# Side-chain replacements in a minibinder against a DUF3237 protein

The surface covered by the binder consists of β-strands and adjoining loops of a DUF3237 domain-containing protein from Oscillospiraceae. The strands present hydrophobic side chains interspersed with polar and charged ones, and the loops expose backbone groups for hydrogen bonding. The 64-residue minibinder meets this surface mainly through its third helix and the preceding loop. All structures here are modelled, and every effect on binding is a prediction drawn from them rather than a measurement.

Target sequence: MTELIVTINVTTYDAYMFDSENSRVVMIPFSGVAEGNYFAGKTIADGIDTQITAGGSFTLSARYMLEGTDRSGEKCRLFIENNGTSLDNCVPKIYTDSKELAFLESARLTADVECVANGVVVRIYMHS

Starting binder sequence: MKTLSEVLSPEEREELAQEYADQFNEQGIEATPEEIEELMKEVKYVPGNESYYLFQFQILLRRR

Predicted starting complex, target first:
Amino acid sequence: MTELIVTINVTTYDAYMFDSENSRVVMIPFSGVAEGNYFAGKTIADGIDTQITAGGSFTLSARYMLEGTDRSGEKCRLFIENNGTSLDNCVPKIYTDSKELAFLESARLTADVECVANGVVVRIYMHS
Amino acid sequence: MKTLSEVLSPEEREELAQEYADQFNEQGIEATPEEIEELMKEVKYVPGNESYYLFQFQILLRRR
Repeated sequence: MTELIVTINVTTYDAYMFDSENSRVVMIPFSGVAEGNYFAGKTIADGIDTQITAGGSFTLSARYMLEGTDRSGEKCRLFIENNGTSLDNCVPKIYTDSKELAFLESARLTADVECVANGVVVRIYMHS
Repeated sequence: MKTLSEVLSPEEREELAQEYADQFNEQGIEATPEEIEELMKEVKYVPGNESYYLFQFQILLRRR
């Protein structure tokens, strides 16, 4: 079974990057607005997506914290670390101070990342 | 590291540049095939990773 947990509308800002002899490093600051049945909120500071291309391979790692409300209406925070080797093959990990959402810390999660004009749309799914 | 421009033939560059430009314009991101083909000189080659290229072009287009 696959269930959509949250949709995050991400606005990306200007990327910072450099090339070395064997790699390219890209750092992308972003903000986001999350919506869904389980949680709604927005980033409390810019998140950072770090992308590294080296040796014919690619990785991304995005870290960000959101504040909003859980399904019970209680204020809470999520910290999300999303890692992948492609945009459609990401494995997020979620930490939270919400009792209602605590199950997400041990859940089997995936994410997809869709390019849009001002950034990306991230969809996080739970598998059971 | 090799770029996408270096690994593609002239015909492949032209065809893919048109395909990416069409896709971006459909999503509301302004791009011409000529712009995409020029950016292929900056995009690093990562074999077998199609979703990576779309995002790399998006990043580079926004710097313009």

Each mutant is made from, and compared with, the best design so far, called the baseline.

## The binder loop after the first helix

The I29V replacement shortens a binder loop residue that rests against target V116 and A117. Should the binder carry I29V, its affinity is predicted to rise, and this mutant becomes the baseline. V29 touches only A117, and binder Q58 stops packing against target C115. However, binder Q27 gains a hydrogen bond to the C115 backbone and a contact with V116. Removing a methyl group may let the first helix settle against this edge of the target.

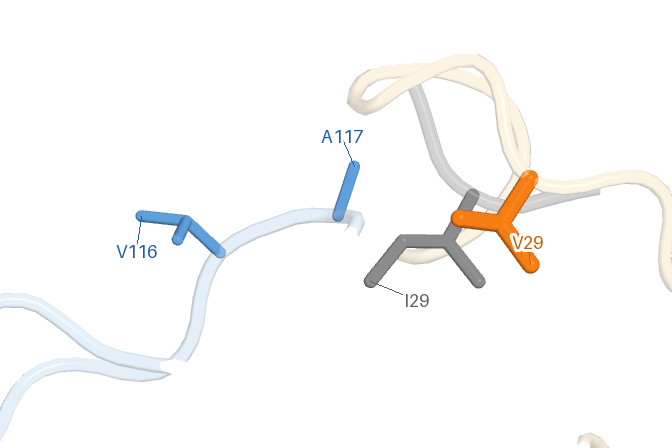
I29V beside target V116 and A117, with the old side chain in gray, the new one in orange and target residues in blue. Only one of the repeated predictions is pictured each time, with dashes for its possible hydrogen bonds; only those that persist from model to model count as bonds in the text.

## The third helix and the target's strands

L60R puts a long, charged side chain in the third helix, where leucine contacts target M17. Relative to the baseline, L60R sharply lowers predicted affinity. No reliable bound arrangement emerges, so the cause is uncertain. Arginine may be a poor partner for methionine and may also be repelled by nearby target R24.

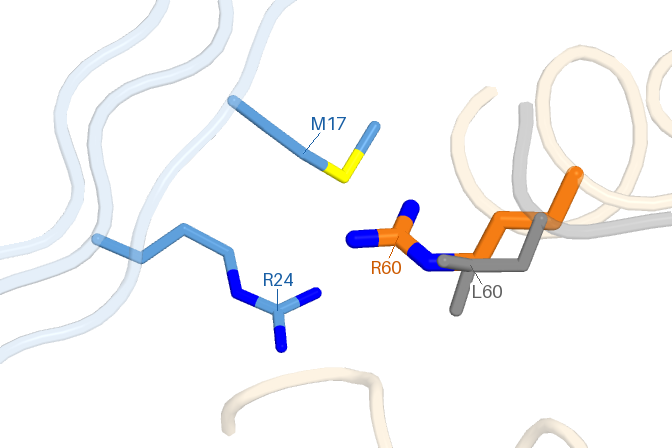
L60R with target M17 and R24.

In the same helix, Q58F replaces a glutamine that hydrogen-bonds to the backbone of target V116 and G119. With Q58F, the modelled binder appears to bind less tightly. The ring lies against target C115, V116 and G119 but cannot supply those bonds, and binder Q27 loses its contacts too. Added nonpolar contact probably fails to repay the lost polar pairing.

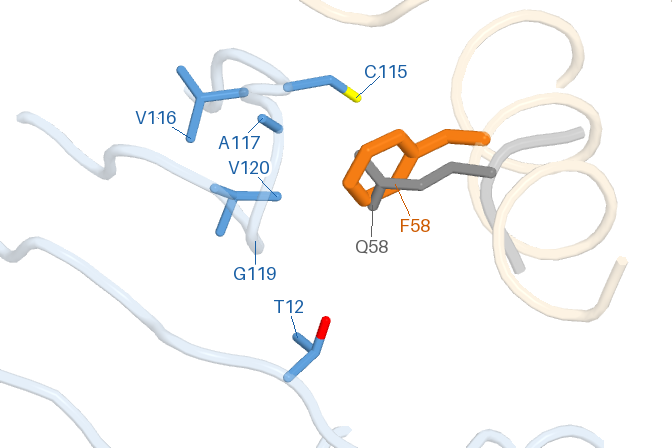
Q58F among target C115, V116, A117 and G119.

Q56E turns a third-helix amide, hydrogen-bonded to target Q51, into a carboxylate. The replacement greatly reduces computed affinity, and the binder can no longer be placed with confidence. Glutamate has nearly the same shape, which suggests that the site needs a hydrogen-bond donor or tolerates a partly buried charge poorly.

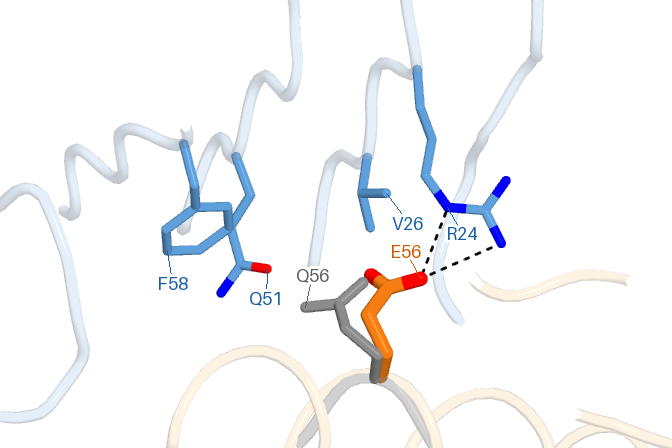
Q56E with target R24, V26, Q51 and F58.

E42L alters a second-helix residue whose backbone hydrogen-bonds to target R24. Should the binder carry E42L, its affinity is expected to fall steeply. The model yields no dependable complex. Leucine retains the backbone groups, so that bond alone does not explain the result; an acidic side chain near R24 may matter.

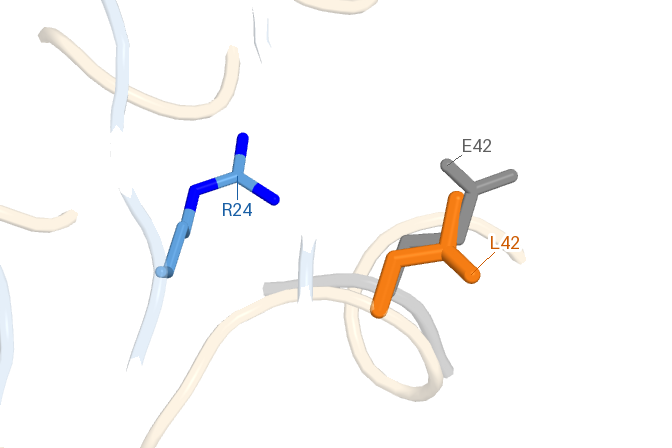
E42L beside target R24.

## The surface around target F58 and Q51

Y52Q removes a third-helix aromatic ring that lies against target F58. Compared with the baseline, Y52Q lowers predicted affinity. Glutamine still reaches F58, but binder V46, Q56 and L60 lose their respective contacts with target G56, Q51 and M17. The tyrosine may therefore help to seat the whole helix.

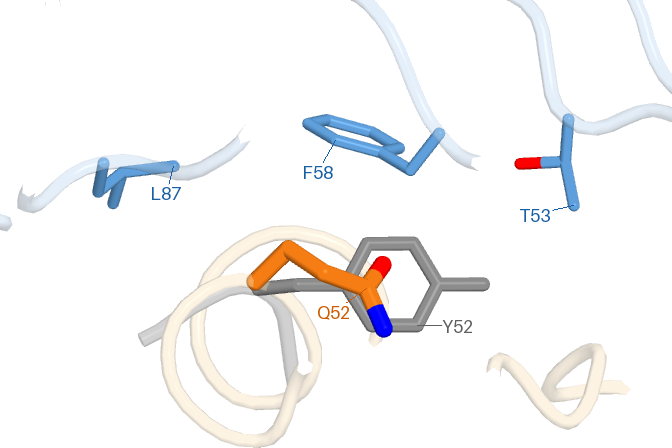
Y52Q with target T53, F58 and L87.

Y52E exchanges the same tyrosine, next to target F58, for an acid. With Y52E, the binder appears in the model to bind far less tightly. Its position on the target is unresolved. A plausible reason is the cost of stripping water from a carboxylate beside a hydrophobic residue, added to the loss of the ring.

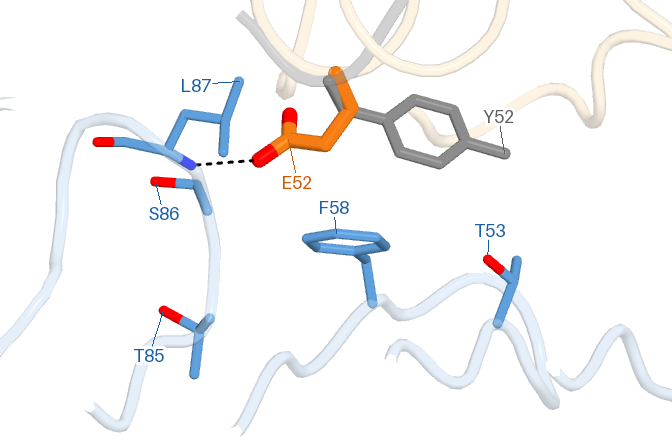
Y52E near target T53, F58 and the T85–L87 loop segment.

Q56V+Q58A replaces two binder glutamines with small nonpolar residues. The first bonds to target Q51, and the second to the backbone of target V116 and G119. The double replacement strongly reduces predicted affinity and leaves no trustworthy complex. Neither new side chain can form a hydrogen bond, a likely cause, although their separate shares are unknown.

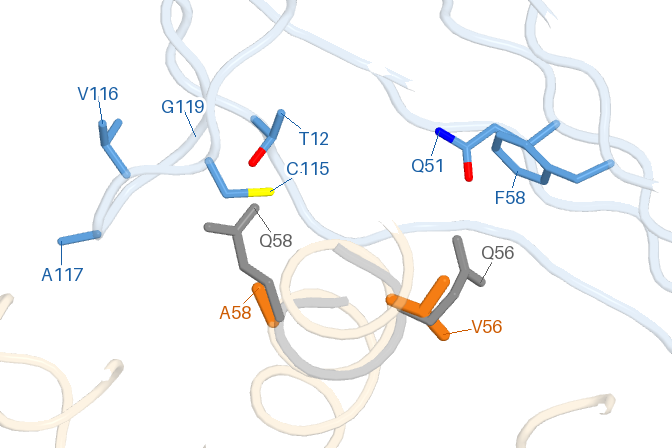
Q56V+Q58A laid onto the earlier design's pose, near target Q51, F58, V116 and G119.

Y52F keeps the ring that contacts target F58 and removes only its hydroxyl. Should the binder carry Y52F, its computed affinity falls. Phenylalanine still lies against F58, and the contacts do not explain the decline. The hydroxyl may suit a partly solvated position.

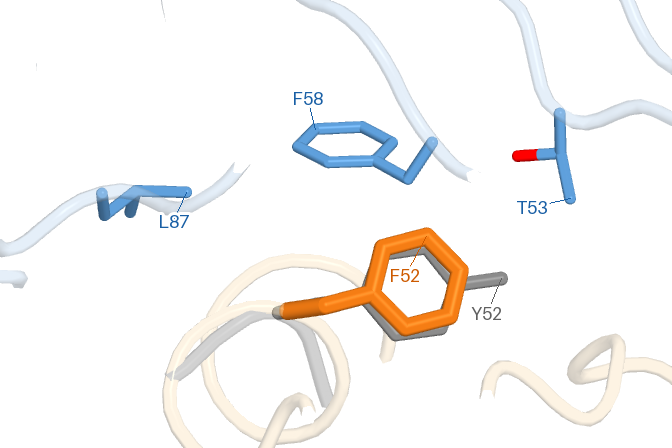
Y52F with target T53, F58 and L87.

N49S+Q56E shortens a binder loop asparagine bonded to the backbone of target T85, and again places an acid opposite target Q51. Against the baseline, the pair lowers predicted affinity by a wide margin, with no well-defined binding mode. Q56E does much the same alone, so the effect of N49S cannot be judged.

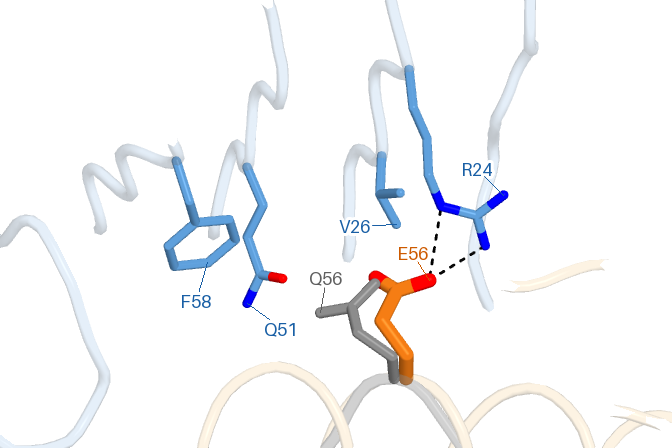
The Q56E replacement of N49S+Q56E, with target R24, V26, Q51 and F58.

## The target segment from T12 to R24

E42D+R62Y shortens the binder acid whose backbone bonds to target R24. It also replaces a third-helix arginine that touches target D14 and hydrogen-bonds to both the side chain and backbone of target T12. With this pair, the modelled binder appears to bind about as tightly, and the baseline is retained. D42 keeps the backbone bond and adds a salt bridge to R24, although it approaches the like charge of target D19. Y62 gives up the arginine's contacts for a bond to the backbone of target A117. Gains and losses may cancel.

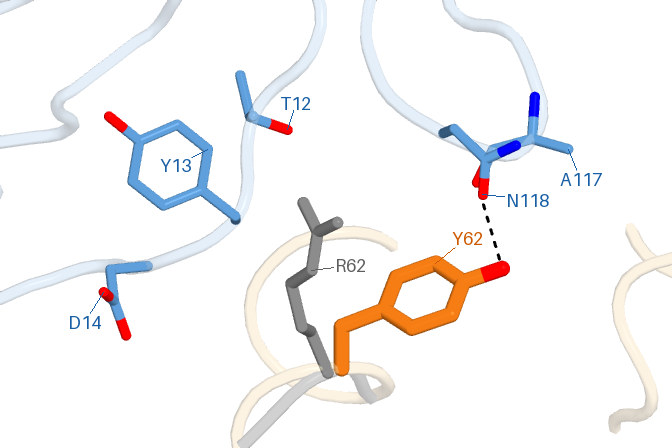
The R62Y replacement of E42D+R62Y, with target T12, D14, A117 and N118.

R62Y alone removes the arginine that engages target T12 and D14, leaving binder E42 in place. This replacement severely reduces predicted affinity, and no credible complex results. Losing the T12 bonds is probably costly, and comparison with the preceding mutant suggests that E42D compensates there, perhaps through its salt bridge.

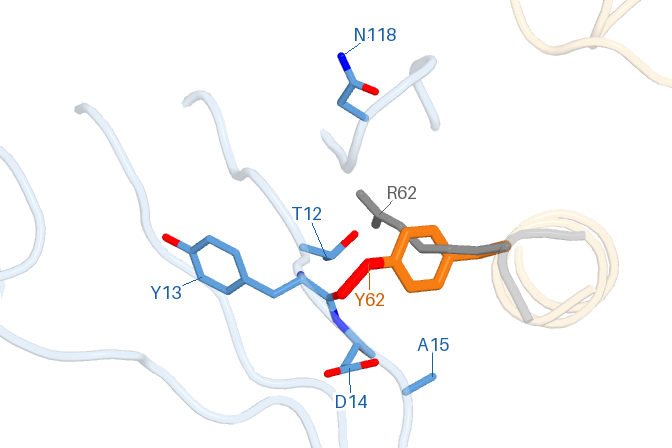
R62Y with target T12, Y13, D14, A15 and N118.

K44Y+R63K changes two basic binder residues. Loop residue K44 forms a salt bridge with target D19 but also presses against positively charged target R24, while R63 in the third helix touches target M17. Should the binder carry both replacements, its affinity is predicted to rise, and the pair joins I29V in the baseline. Y44 hydrogen-bonds to D19 and packs against D19 and R24, plausibly relieving charge repulsion. K63 keeps the M17 contact and adds a bond to the backbone of target A15, while binder L60 loses touch with M17. Either replacement, or both, could account for the gain.

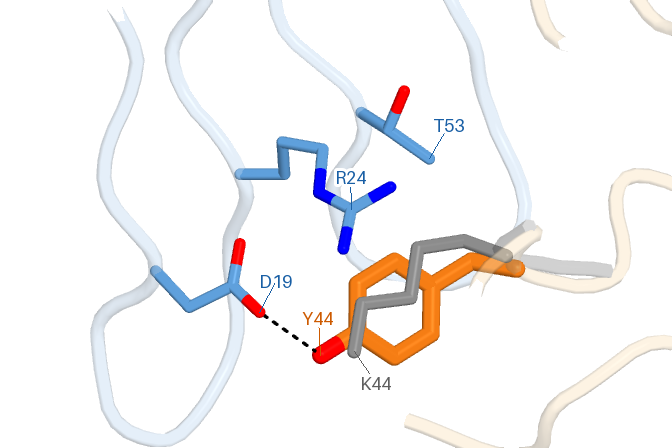
The K44Y replacement of K44Y+R63K, with target D19, R24 and T53.

## The helix face toward target L87, C115 and T12

S51L replaces a third-helix serine that hydrogen-bonds to the backbone of target L87. Relative to the new baseline, S51L lowers computed affinity. Leucine contacts target L87 and D88 but forfeits the bond. A small hydroxyl probably suits this loop backbone better than a bulky hydrocarbon does.

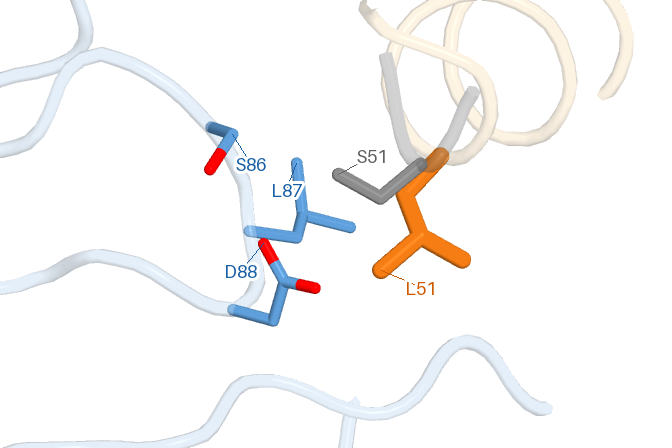
S51L beside target S86, L87 and D88.

F55M substitutes a flexible chain for a third-helix ring that touches target I28, Q51, L87, C115 and V120. With F55M, the modelled binder appears to bind more tightly, and the replacement is carried forward. Methionine retains only the L87 and C115 contacts, while binder L60 regains target M17. The local contacts do not explain the gain, but a slimmer side chain may let the helix sit more comfortably.

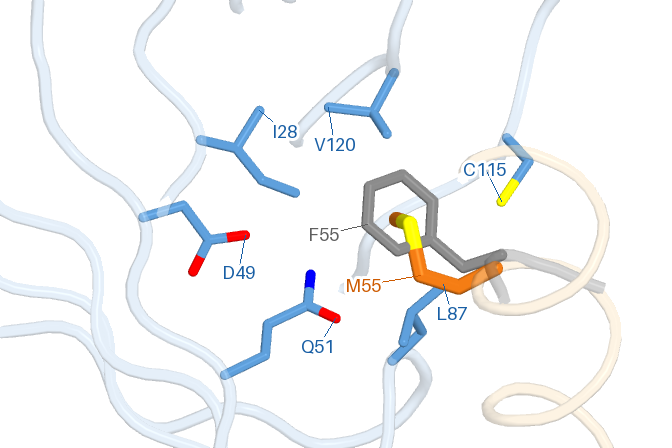
F55M among target I28, Q51, L87, C115 and V120.

R62K conserves the positive charge of the binder arginine bonded to target T12. The replacement is roughly neutral with respect to predicted affinity and is not adopted. Lysine reproduces the bonds to the side chain and backbone of T12, suggesting that either long, basic donor can serve.

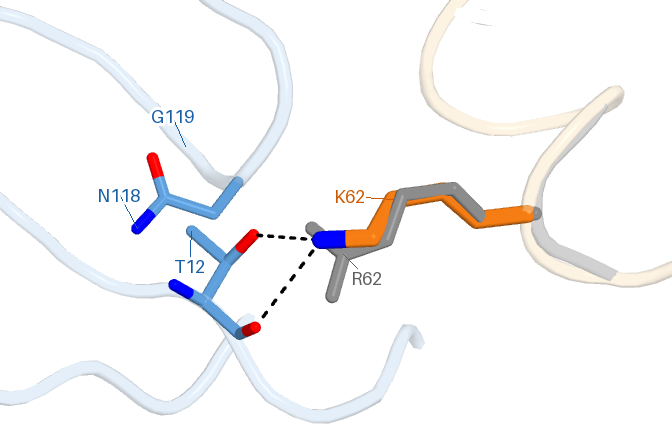
R62K with target T12, N118 and G119.

## The interface as a whole

The best design is I29V+K44Y+F55M+R63K. It is predicted to bind far better than the starting design, and its interface is modelled with confidence.

Final binder sequence: MKTLSEVLSPEEREELAQEYADQFNEQGVEATPEEIEELMKEVYYVPGNESYYLMQFQILLRKR

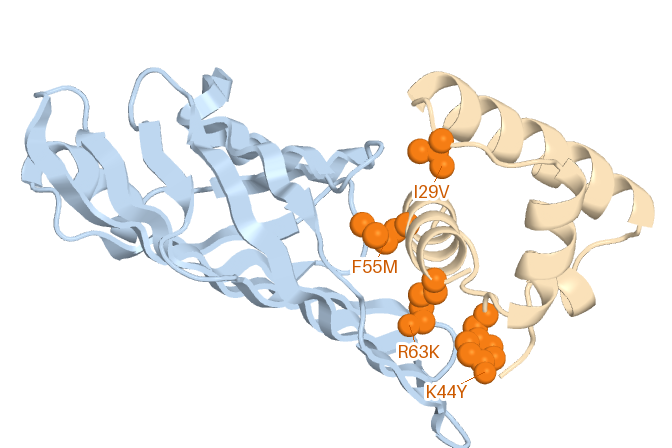
The final complex, with the target in pale blue, the binder in pale orange and side chains that differ from the start as orange spheres.

The predictions favor a third helix that combines hydrophobic packing with well-placed hydrogen bonds. For packing, they prefer tyrosine at binder position 52 against target F58, methionine over phenylalanine at 55 against target L87 and C115, and leucine at 60 beside target M17. For hydrogen bonding, they prefer serine at 51 and glutamine at 58 toward the target's loop backbones, neutral glutamine at 56 toward target Q51, and arginine or lysine at 62 toward target T12.

Around this core, the models favor valine over isoleucine at binder position 29 and an acid at 42 near target R24. Tyrosine at 44 and lysine at 63 are supported only as a pair. The predictions disfavor acids at 52 or 56, arginine at 60, tyrosine alone at 62, and nonpolar replacements at 42, 51 or 58. Touching more of this target is no guarantee of better predicted binding, particularly when the added bulk costs a hydrogen bond to its backbone.